Scientist: The target is the sugar-specific transcriptional regulator TrmB from Halobacteria: MQRPIQSNSPSGTGLSTMPADLESPRAKLVYLYLSTQGDASITDLQNGLEMKKLSLYSILGTLRERGLVDQDAERYRIA

The starting nanobody, numbered sequentially along its chain, is: QVQLQESGGGLVQAGGSLRLSCAASGRTLGVVTIGWFRQAPGKEREFVAAIHLISDETKYVDSVKGRFTISRDNSKNTVYLEMNSLKPEDTAVYYCGARLLSPIISPEPEKYAYWGQGTQVTVSS

Modelled complex:
Amino acid sequence: MQRPIQSNSPSGTGLSTMPADLESPRAKLVYLYLSTQGDASITDLQNGLEMKKLSLYSILGTLRERGLVDQDAERYRIA
Amino acid sequence: QVQLQESGGGLVQAGGSLRLSCAASGRTLGVVTIGWFRQAPGKEREFVAAIHLISDETKYVDSVKGRFTISRDNSKNTVYLEMNSLKPEDTAVYYCGARLLSPIISPEPEKYAYWGQGTQVTVSS
Repeated sequence: MQRPIQSNSPSGTGLSTMPADLESPRAKLVYLYLSTQGDASITDLQNGLEMKKLSLYSILGTLRERGLVDQDAERYRIA
Repeated sequence: QVQLQESGGGLVQAGGSLRLSCAASGRTLGVVTIGWFRQAPGKEREFVAAIHLISDETKYVDSVKGRFTISRDNSKNTVYLEMNSLKPEDTAVYYCGARLLSPIISPEPEKYAYWGQGTQVTVSS
């Protein structure tokens, strides 16, 4: 056992708010982008993550189906 | 503002081992890659190894495969480079760099947004 004087806080890392059941690294990155940069358009995501739009639409669709991301017009954000 | 601090360098005989540490602090949210680079006098900064903090993927330059191991300690915001079977050719200043929000590990120093000050590794023959 380690007594986590500093570690029982949520890890204190950039990953502390990511849903634990996201298995795809790319889905984790899209989620992390939205959680750190705020809402974003598909073009913002494409430029920021260097991912193809087709991949992004697929990932965002899955994230929306799971209730993790909302879409308002052409902008996406954490639900 | 991400701050990186390398430690663990020093003088070692050929065949010996060192473990370098890269401690990250500050606004580390969004840092997804930590890479190790090295620079010998009169040479360009050379990619050594990197770890992607989301996928746990690692990448190594061919000359260190089997000798160097990159790893991380999630609880300490620290990445390690274990260097075994050191050779005089490994002598250099070692730097860690941090890359933001990308799905891939890049060997290009230009892709890394933040850098530490470096730690000297000297391997005597």

Colleague: All the structures and binding effects here are computed rather than measured, so they may be mistaken.

Scientist: What happens on changing the binder's isoleucine 54 to threonine, in CDR2?

Colleague: Ile54 has no known partner, because the starting design cannot be placed reliably on the target. The change is a predicted loss. The variant cannot be placed either, so no contact explains it, and isoleucine stays.

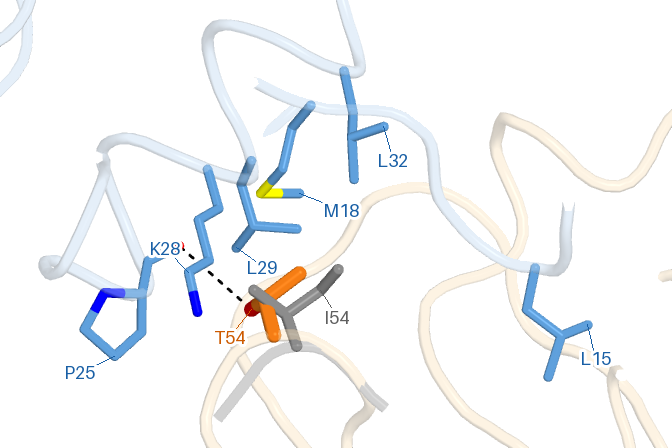
Isoleucine 54 to threonine near target Pro25, Lys28 and Leu29, with the old side chain gray, the new one orange and target residues blue. Each close-up shows one of several predicted models, with close polar atoms joined by dashes; the text follows the consensus of the predictions, so the two can differ.

Scientist: What about arginine 99 to asparagine together with serine 102 to tyrosine, both in CDR3?

Colleague: Neither original residue has a contact we can trust. This variant scores below the starting design and still finds no definite position on the target. It removes a positive charge and adds a bulky ring, but their effects can't be separated. Both are dropped.

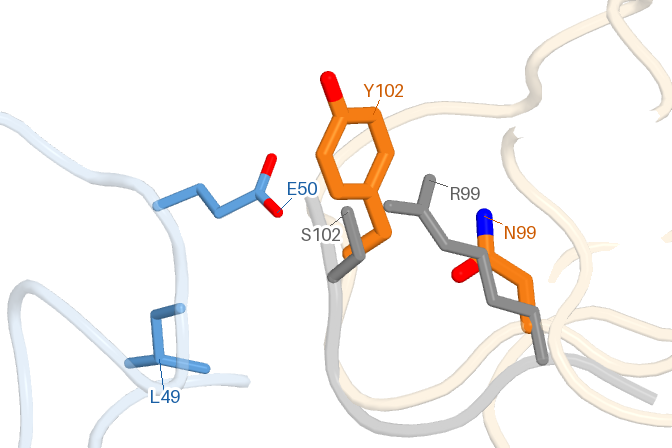
Arginine 99 to asparagine and serine 102 to tyrosine, with target Leu49 and Glu50.

Scientist: Suppose we change leucine 29 to glutamine in CDR1 and leucine 101 to phenylalanine in CDR3.

Colleague: The partners of both leucines are likewise uncertain. The pair gives a predicted gain, and a credible complex emerges. The binder's Gln29 rests against target Thr36, while Phe101 lies against target Leu32, Tyr33, Gln37 and Leu49. A broad aromatic ring plausibly suits that largely hydrophobic patch, though this variant can't divide the credit. With both changes, it becomes the best design so far.

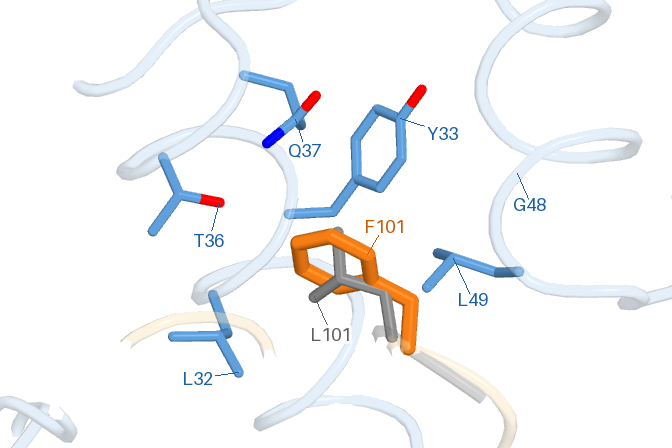
Leucine 101 to phenylalanine, with target Leu32, Tyr33, Gln37 and Leu49.

Scientist: From there, how do isoleucine 54 to lysine and serine 55 to asparagine fare together?

Colleague: The binder's Ile54 sits against target Pro25, Lys28 and Leu29, and Ser55 against Pro25. The result is a large predicted loss, and the binder's placement becomes uncertain again. Lysine would bring a positive charge to a greasy surface beside the target's own Lys28, which may be the trouble, but asparagine could contribute too. Neither is kept.

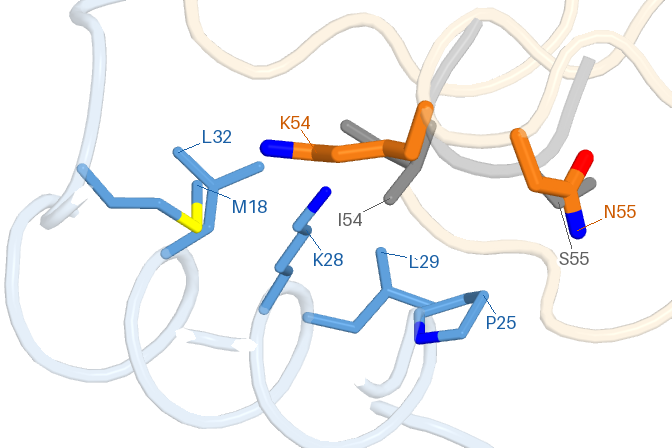
Isoleucine 54 to lysine and serine 55 to asparagine, laid onto the earlier pose beside target Pro25, Lys28 and Leu29.

Scientist: And leucine 53 to phenylalanine, in the same loop?

Colleague: Leu53 only grazes target Leu15. The change is predicted to be tolerated, with no real difference. The ring finds no lasting partner, suggesting that this position lies at the margin of the interface. Leucine stays.

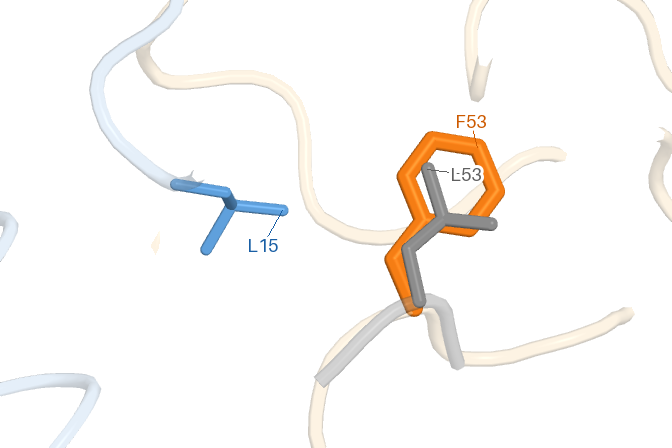
Leucine 53 to phenylalanine, with target Leu15.

Scientist: What does serine 55 to leucine do, given that the serine touches target Pro25?

Colleague: That variant scores level with the best design so far. Leucine also meets Pro25 but picks up no other partner, so its extra hydrophobic surface apparently earns little in this setting. The design keeps serine.

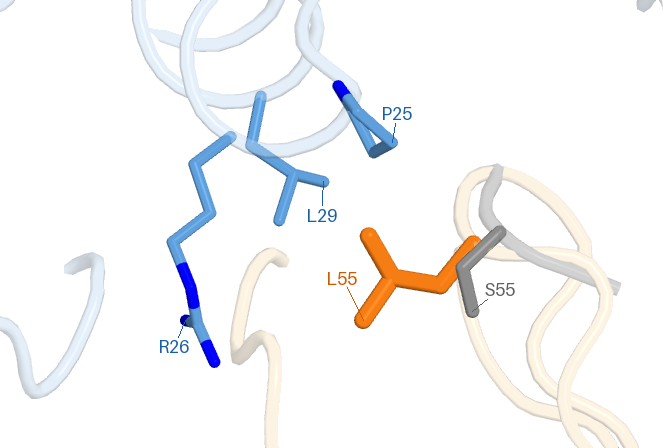
Serine 55 to leucine, with the old binder laid onto the new pose near target Pro25, Arg26 and Leu29.

Scientist: In CDR1, the binder's Val32 leans on target Leu29. What about valine 32 to tryptophan?

Colleague: It is predicted to be severely damaging, and no dependable complex remains. Valine is small and tryptophan is the largest side chain, so I infer that there is too little room for it against the target's helix. Valine is retained.

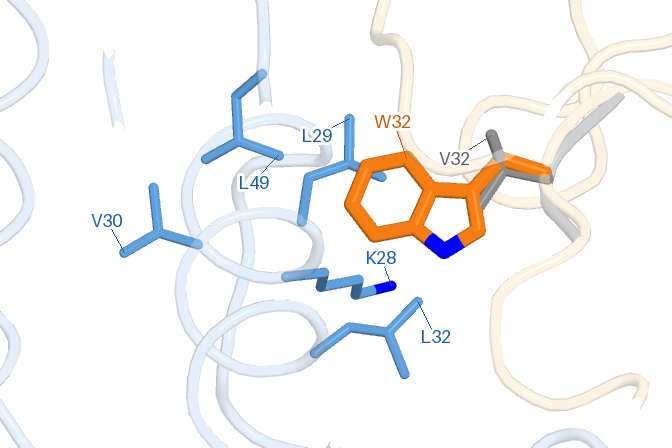
Valine 32 to tryptophan, laid onto the earlier pose near target Lys28, Leu29 and Leu32.

Scientist: How about leucine 100 to glutamine, in CDR3?

Colleague: Leu100 has no consistent contact with the target. The predictions are essentially unchanged. Glutamine makes no consistent contact either, which probably explains why a polar side chain serves as well as a greasy one. The change isn't adopted.

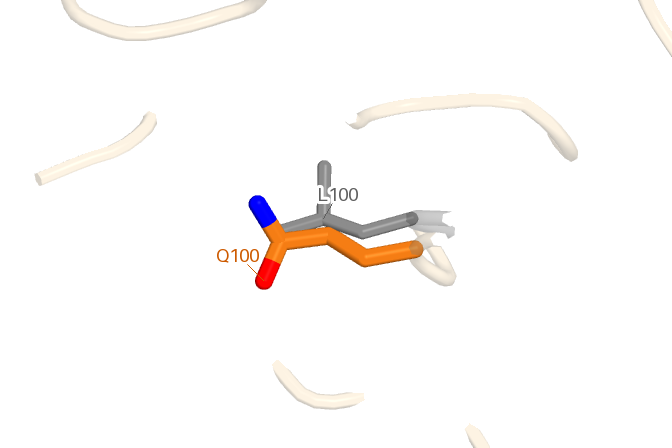
Leucine 100 to glutamine, with no target residue near enough to draw.

Scientist: Further along that loop, what comes of proline 103 to alanine?

Colleague: Pro103 rests on target Arg26 and Leu29. Replacing it brings a large predicted gain. Ala103 lies against target Met51 and forms a hydrogen bond with target Leu49, backbone to backbone. Its neighbors, the binder's Ser102 and Ile104, also come up against target Glu50.

Proline restricts the backbone and lacks an amide hydrogen to donate. Alanine lifts both limits, which likely lets CDR3 settle along the target's backbone. This variant is now the best design so far.

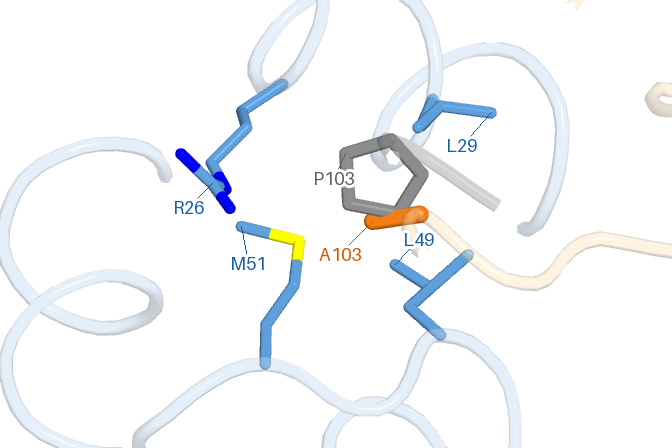
Proline 103 to alanine, with target Arg26, Leu29, Leu49 and Met51.

Scientist: With Ala103 in place, what does leucine 100 to glutamine do?

Colleague: Leu100 still has no regular partner, and the change is again predicted to be tolerated, without a gain. Glutamine just brushes target Gly48, apparently too lightly to matter. Leucine remains.

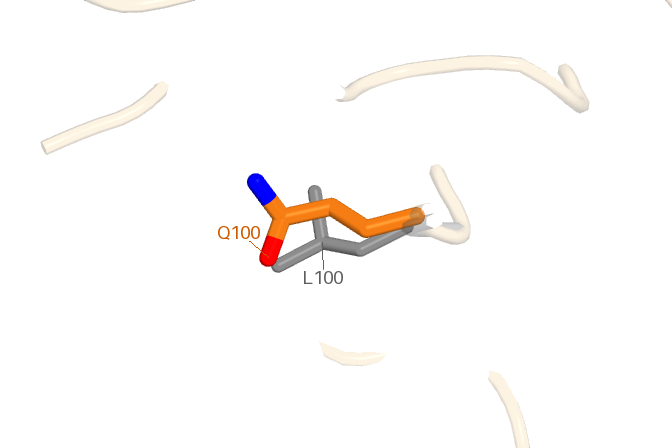
Leucine 100 to glutamine in the Ala103 design, with no target residue near enough to draw.

Scientist: The binder's Ile104 lies against target Glu50. What if we change isoleucine 104 to serine?

Colleague: The variant scores far below the best design so far. Serine does form a hydrogen bond to Glu50, and the binder's Gln29 and Ile54 pick up target Gly14 and Leu15, respectively. However, Ser102 no longer nestles against Glu50. Isoleucine's bulk probably covers the glutamate's carbon stem and supports the loop, and a hydrogen bond that competes with water may be poor compensation. Ile104 stays.

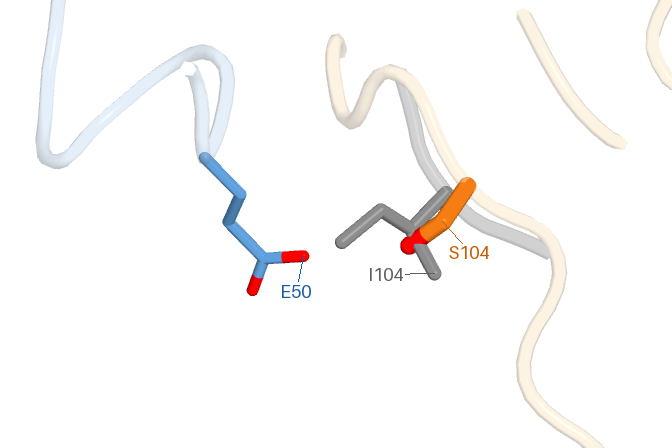
Isoleucine 104 to serine, with target Glu50.

Scientist: Back in CDR2, what is the effect of histidine 52 to isoleucine?

Colleague: His52 presses on target Leu29. The change is a large predicted loss. Isoleucine holds no stable contact, and the binder shifts. Its Leu53 now meets target Leu15, and Ile54 gains a backbone hydrogen bond to target Lys28. But Ser102 loses its hydrogen bond and close fit with target Glu50, and Ala103 loses its backbone bond to target Leu49. The flat histidine ring seems to help position the whole binder, including CDR3, so it is kept.

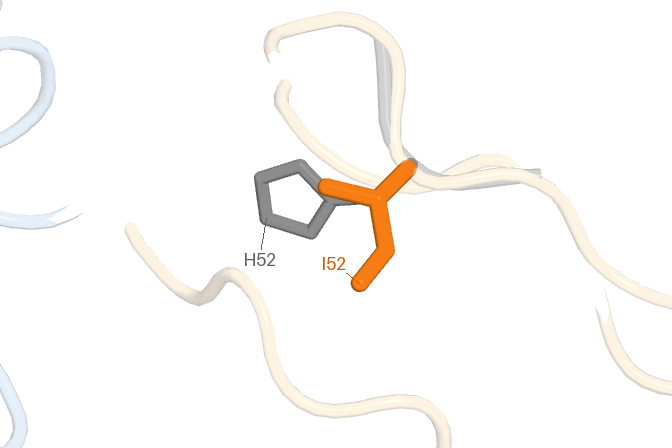
Histidine 52 to isoleucine, with the old binder laid onto the new pose and no target residue near enough to draw.

Scientist: Take serine 55 to alanine along with phenylalanine 101 to serine. How does that compare?

Colleague: Ser55 touches target Pro25, and Phe101 now spans target Tyr33, Thr36 and Gln37. Together the changes are predicted to be damaging. The binder moves, Ala55 hardly reaches Pro25, Ser101 keeps only Tyr33, and Ser102 slips off target Glu50. Losing the ring is my main suspect, since it covered so much surface, but the pair doesn't prove that. Both are discarded.

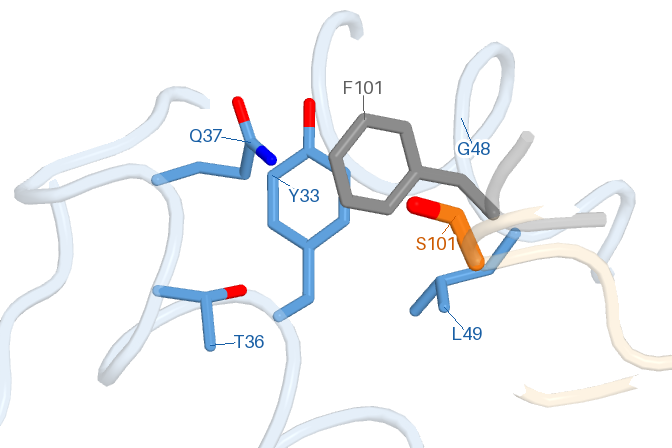
Phenylalanine 101 to serine, with target Tyr33, Thr36 and Gln37.

Scientist: What about phenylalanine 101 to leucine alone, restoring the starting residue against that same patch?

Colleague: That is a predicted loss. Leucine reaches target Leu32, Tyr33 and Gln37 but not Thr36, and the binder's Ser102 again loses its snug contact with target Glu50. This isolates a contribution from Phe101, which stays. Hydrophobicity alone appears insufficient, and the ring's breadth may help seat the neighboring residues.

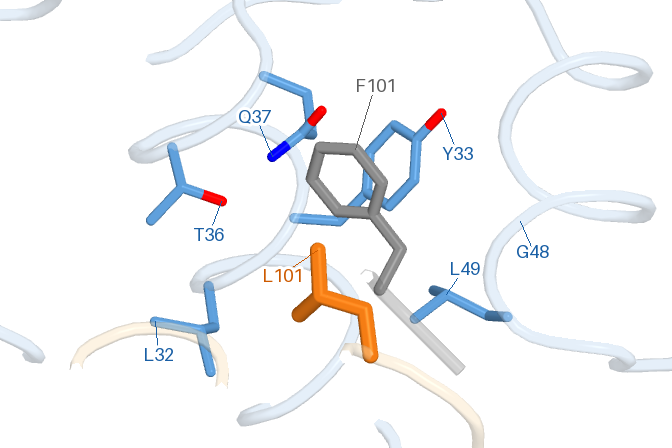
Phenylalanine 101 to leucine, with target Leu32, Tyr33, Thr36 and Gln37.

Scientist: How does valine 32 to threonine go, where the valine meets target Leu29?

Colleague: It scores far below the best design so far, and the complex is no longer well defined. Threonine has nearly valine's shape, with a hydroxyl in place of a methyl. Burying that polar group against a leucine is probably costly, so polarity seems to matter here as well as size. Val32 is kept.

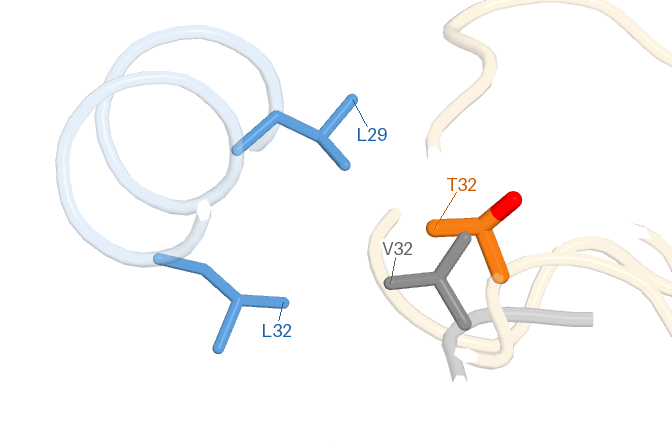
Valine 32 to threonine, with target Leu29 and Leu32.

Scientist: And serine 55 to glycine, removing the side chain next to target Pro25?

Colleague: It is predicted to be tolerated, neither helping nor hurting. Glycine only skims Pro25, which suggests that serine's side chain adds little. With nothing gained, serine carries forward.

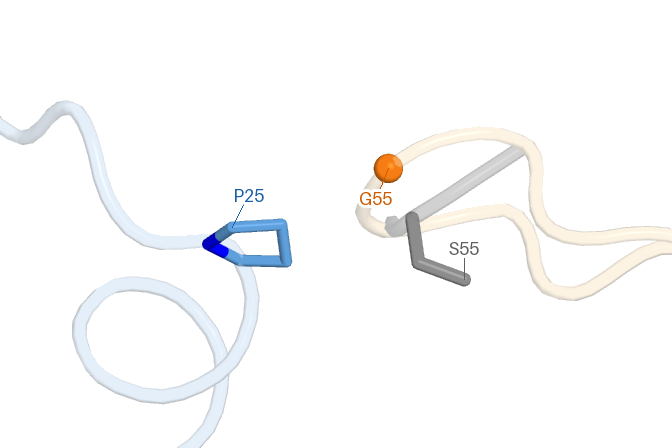
Serine 55 to glycine, with target Pro25.

Scientist: What happens with histidine 52 to arginine, where the ring rests on target Leu29?

Colleague: A large predicted loss follows, and the binder can't be placed with any certainty. A long, charged side chain is probably a poor match for that leucine. Since hydrophobic isoleucine also fares badly, histidine's compact, flat shape may be what counts. It stays.

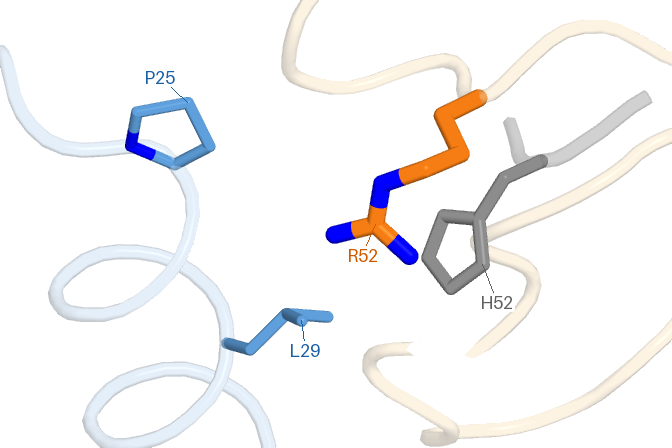
Histidine 52 to arginine, with target Pro25 and Leu29.

Scientist: What does serine 55 to leucine do in the design carrying Ala103?

Colleague: Ser55 still touches just target Pro25. This time the change is predicted to be advantageous. Leucine reaches both Pro25 and target Arg26, while the binder's Ile54 trades Pro25 for target Leu32. The same change was neutral with Pro103, so the rearranged CDR3 probably lets CDR2 sit where the longer side chain is useful. This becomes the best design so far.

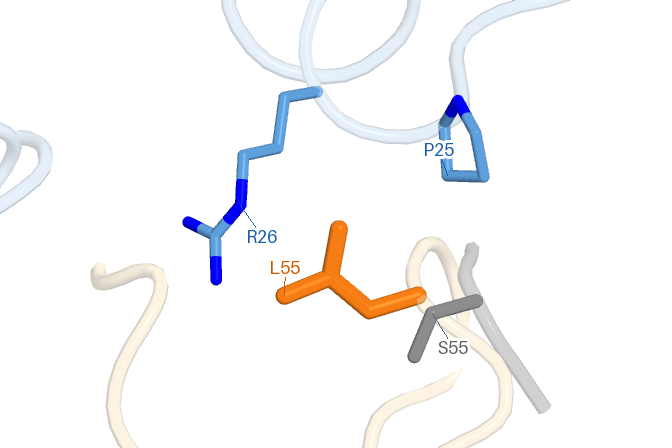
Serine 55 to leucine in the Ala103 design, with target Pro25 and Arg26.

Scientist: And valine 32 to leucine, with the valine still against target Leu29?

Colleague: That is predicted to be strongly damaging. The new leucine keeps the contact with target Leu29, but CDR2 rearranges: Ile54 leaves target Leu32 and returns to Pro25, and Leu55 meets target Leu29. Even a modestly larger hydrophobic side chain seems to disturb the fit, although these contacts don't fully explain so large a drop. Valine stays.

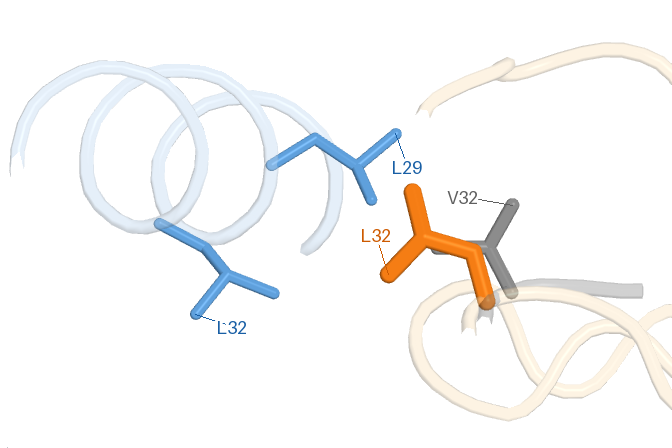
Valine 32 to leucine, with target Leu29 and Leu32.

Scientist: Which design comes out best overall?

Colleague: The one combining leucine 29 to glutamine, serine 55 to leucine, leucine 101 to phenylalanine and proline 103 to alanine. It scores far above the start, and its interface is predicted with confidence.

Its sequence is: QVQLQESGGGLVQAGGSLRLSCAASGRTQGVVTIGWFRQAPGKEREFVAAIHLILDETKYVDSVKGRFTISRDNSKNTVYLEMNSLKPEDTAVYYCGARLFSAIISPEPEKYAYWGQGTQVTVSS

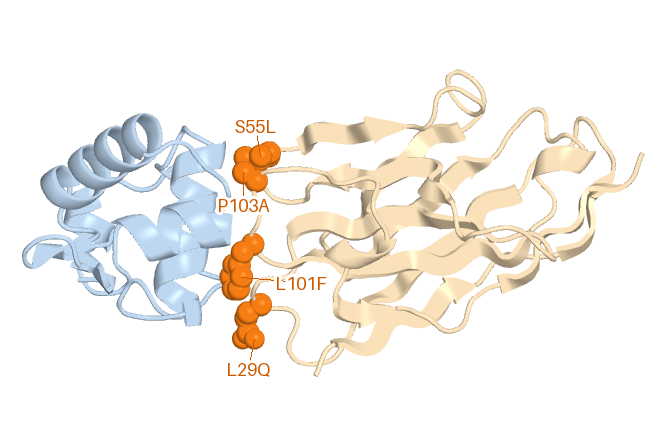
The whole final complex, with the target pale blue, the binder pale orange and the side chains that differ from the start as orange spheres.

Scientist: So what does this target want from a binder?

Colleague: The predictions favor a close, mostly hydrophobic fit over the target's helical surface from Pro25 to Gln37. Target Leu29 is central, met by the binder's small, nonpolar Val32, flat His52 and hydrophobic Ile54. The binder's Leu55 extends that cover to target Pro25 and Arg26, with a benefit seen only once Ala103 is present. Aromatic Phe101 spans target Tyr33, Thr36 and Gln37. The binder's Gln29 touches target Leu15 and Thr36, though its own contribution is never isolated.

The predictions also favor a CDR3 that follows the target from Leu49 to Met51. Ala103 supplies the backbone hydrogen bond, while target Glu50 receives a salt bridge from Arg99, a hydrogen bond from Ser102 and nonpolar cover from Ile104.

On the binder, they argue against larger or polar residues at 32, isoleucine or arginine at 52, smaller side chains at 101, proline at 103 and serine at 104. Polar or charged residues at 54 also look unfavorable, on less direct evidence. Positions 53 and 100 seem indifferent to the changes tried, so the predicted priority is a precise fit around target Leu29 and Tyr33, with CDR3 seated against Leu49 and Glu50.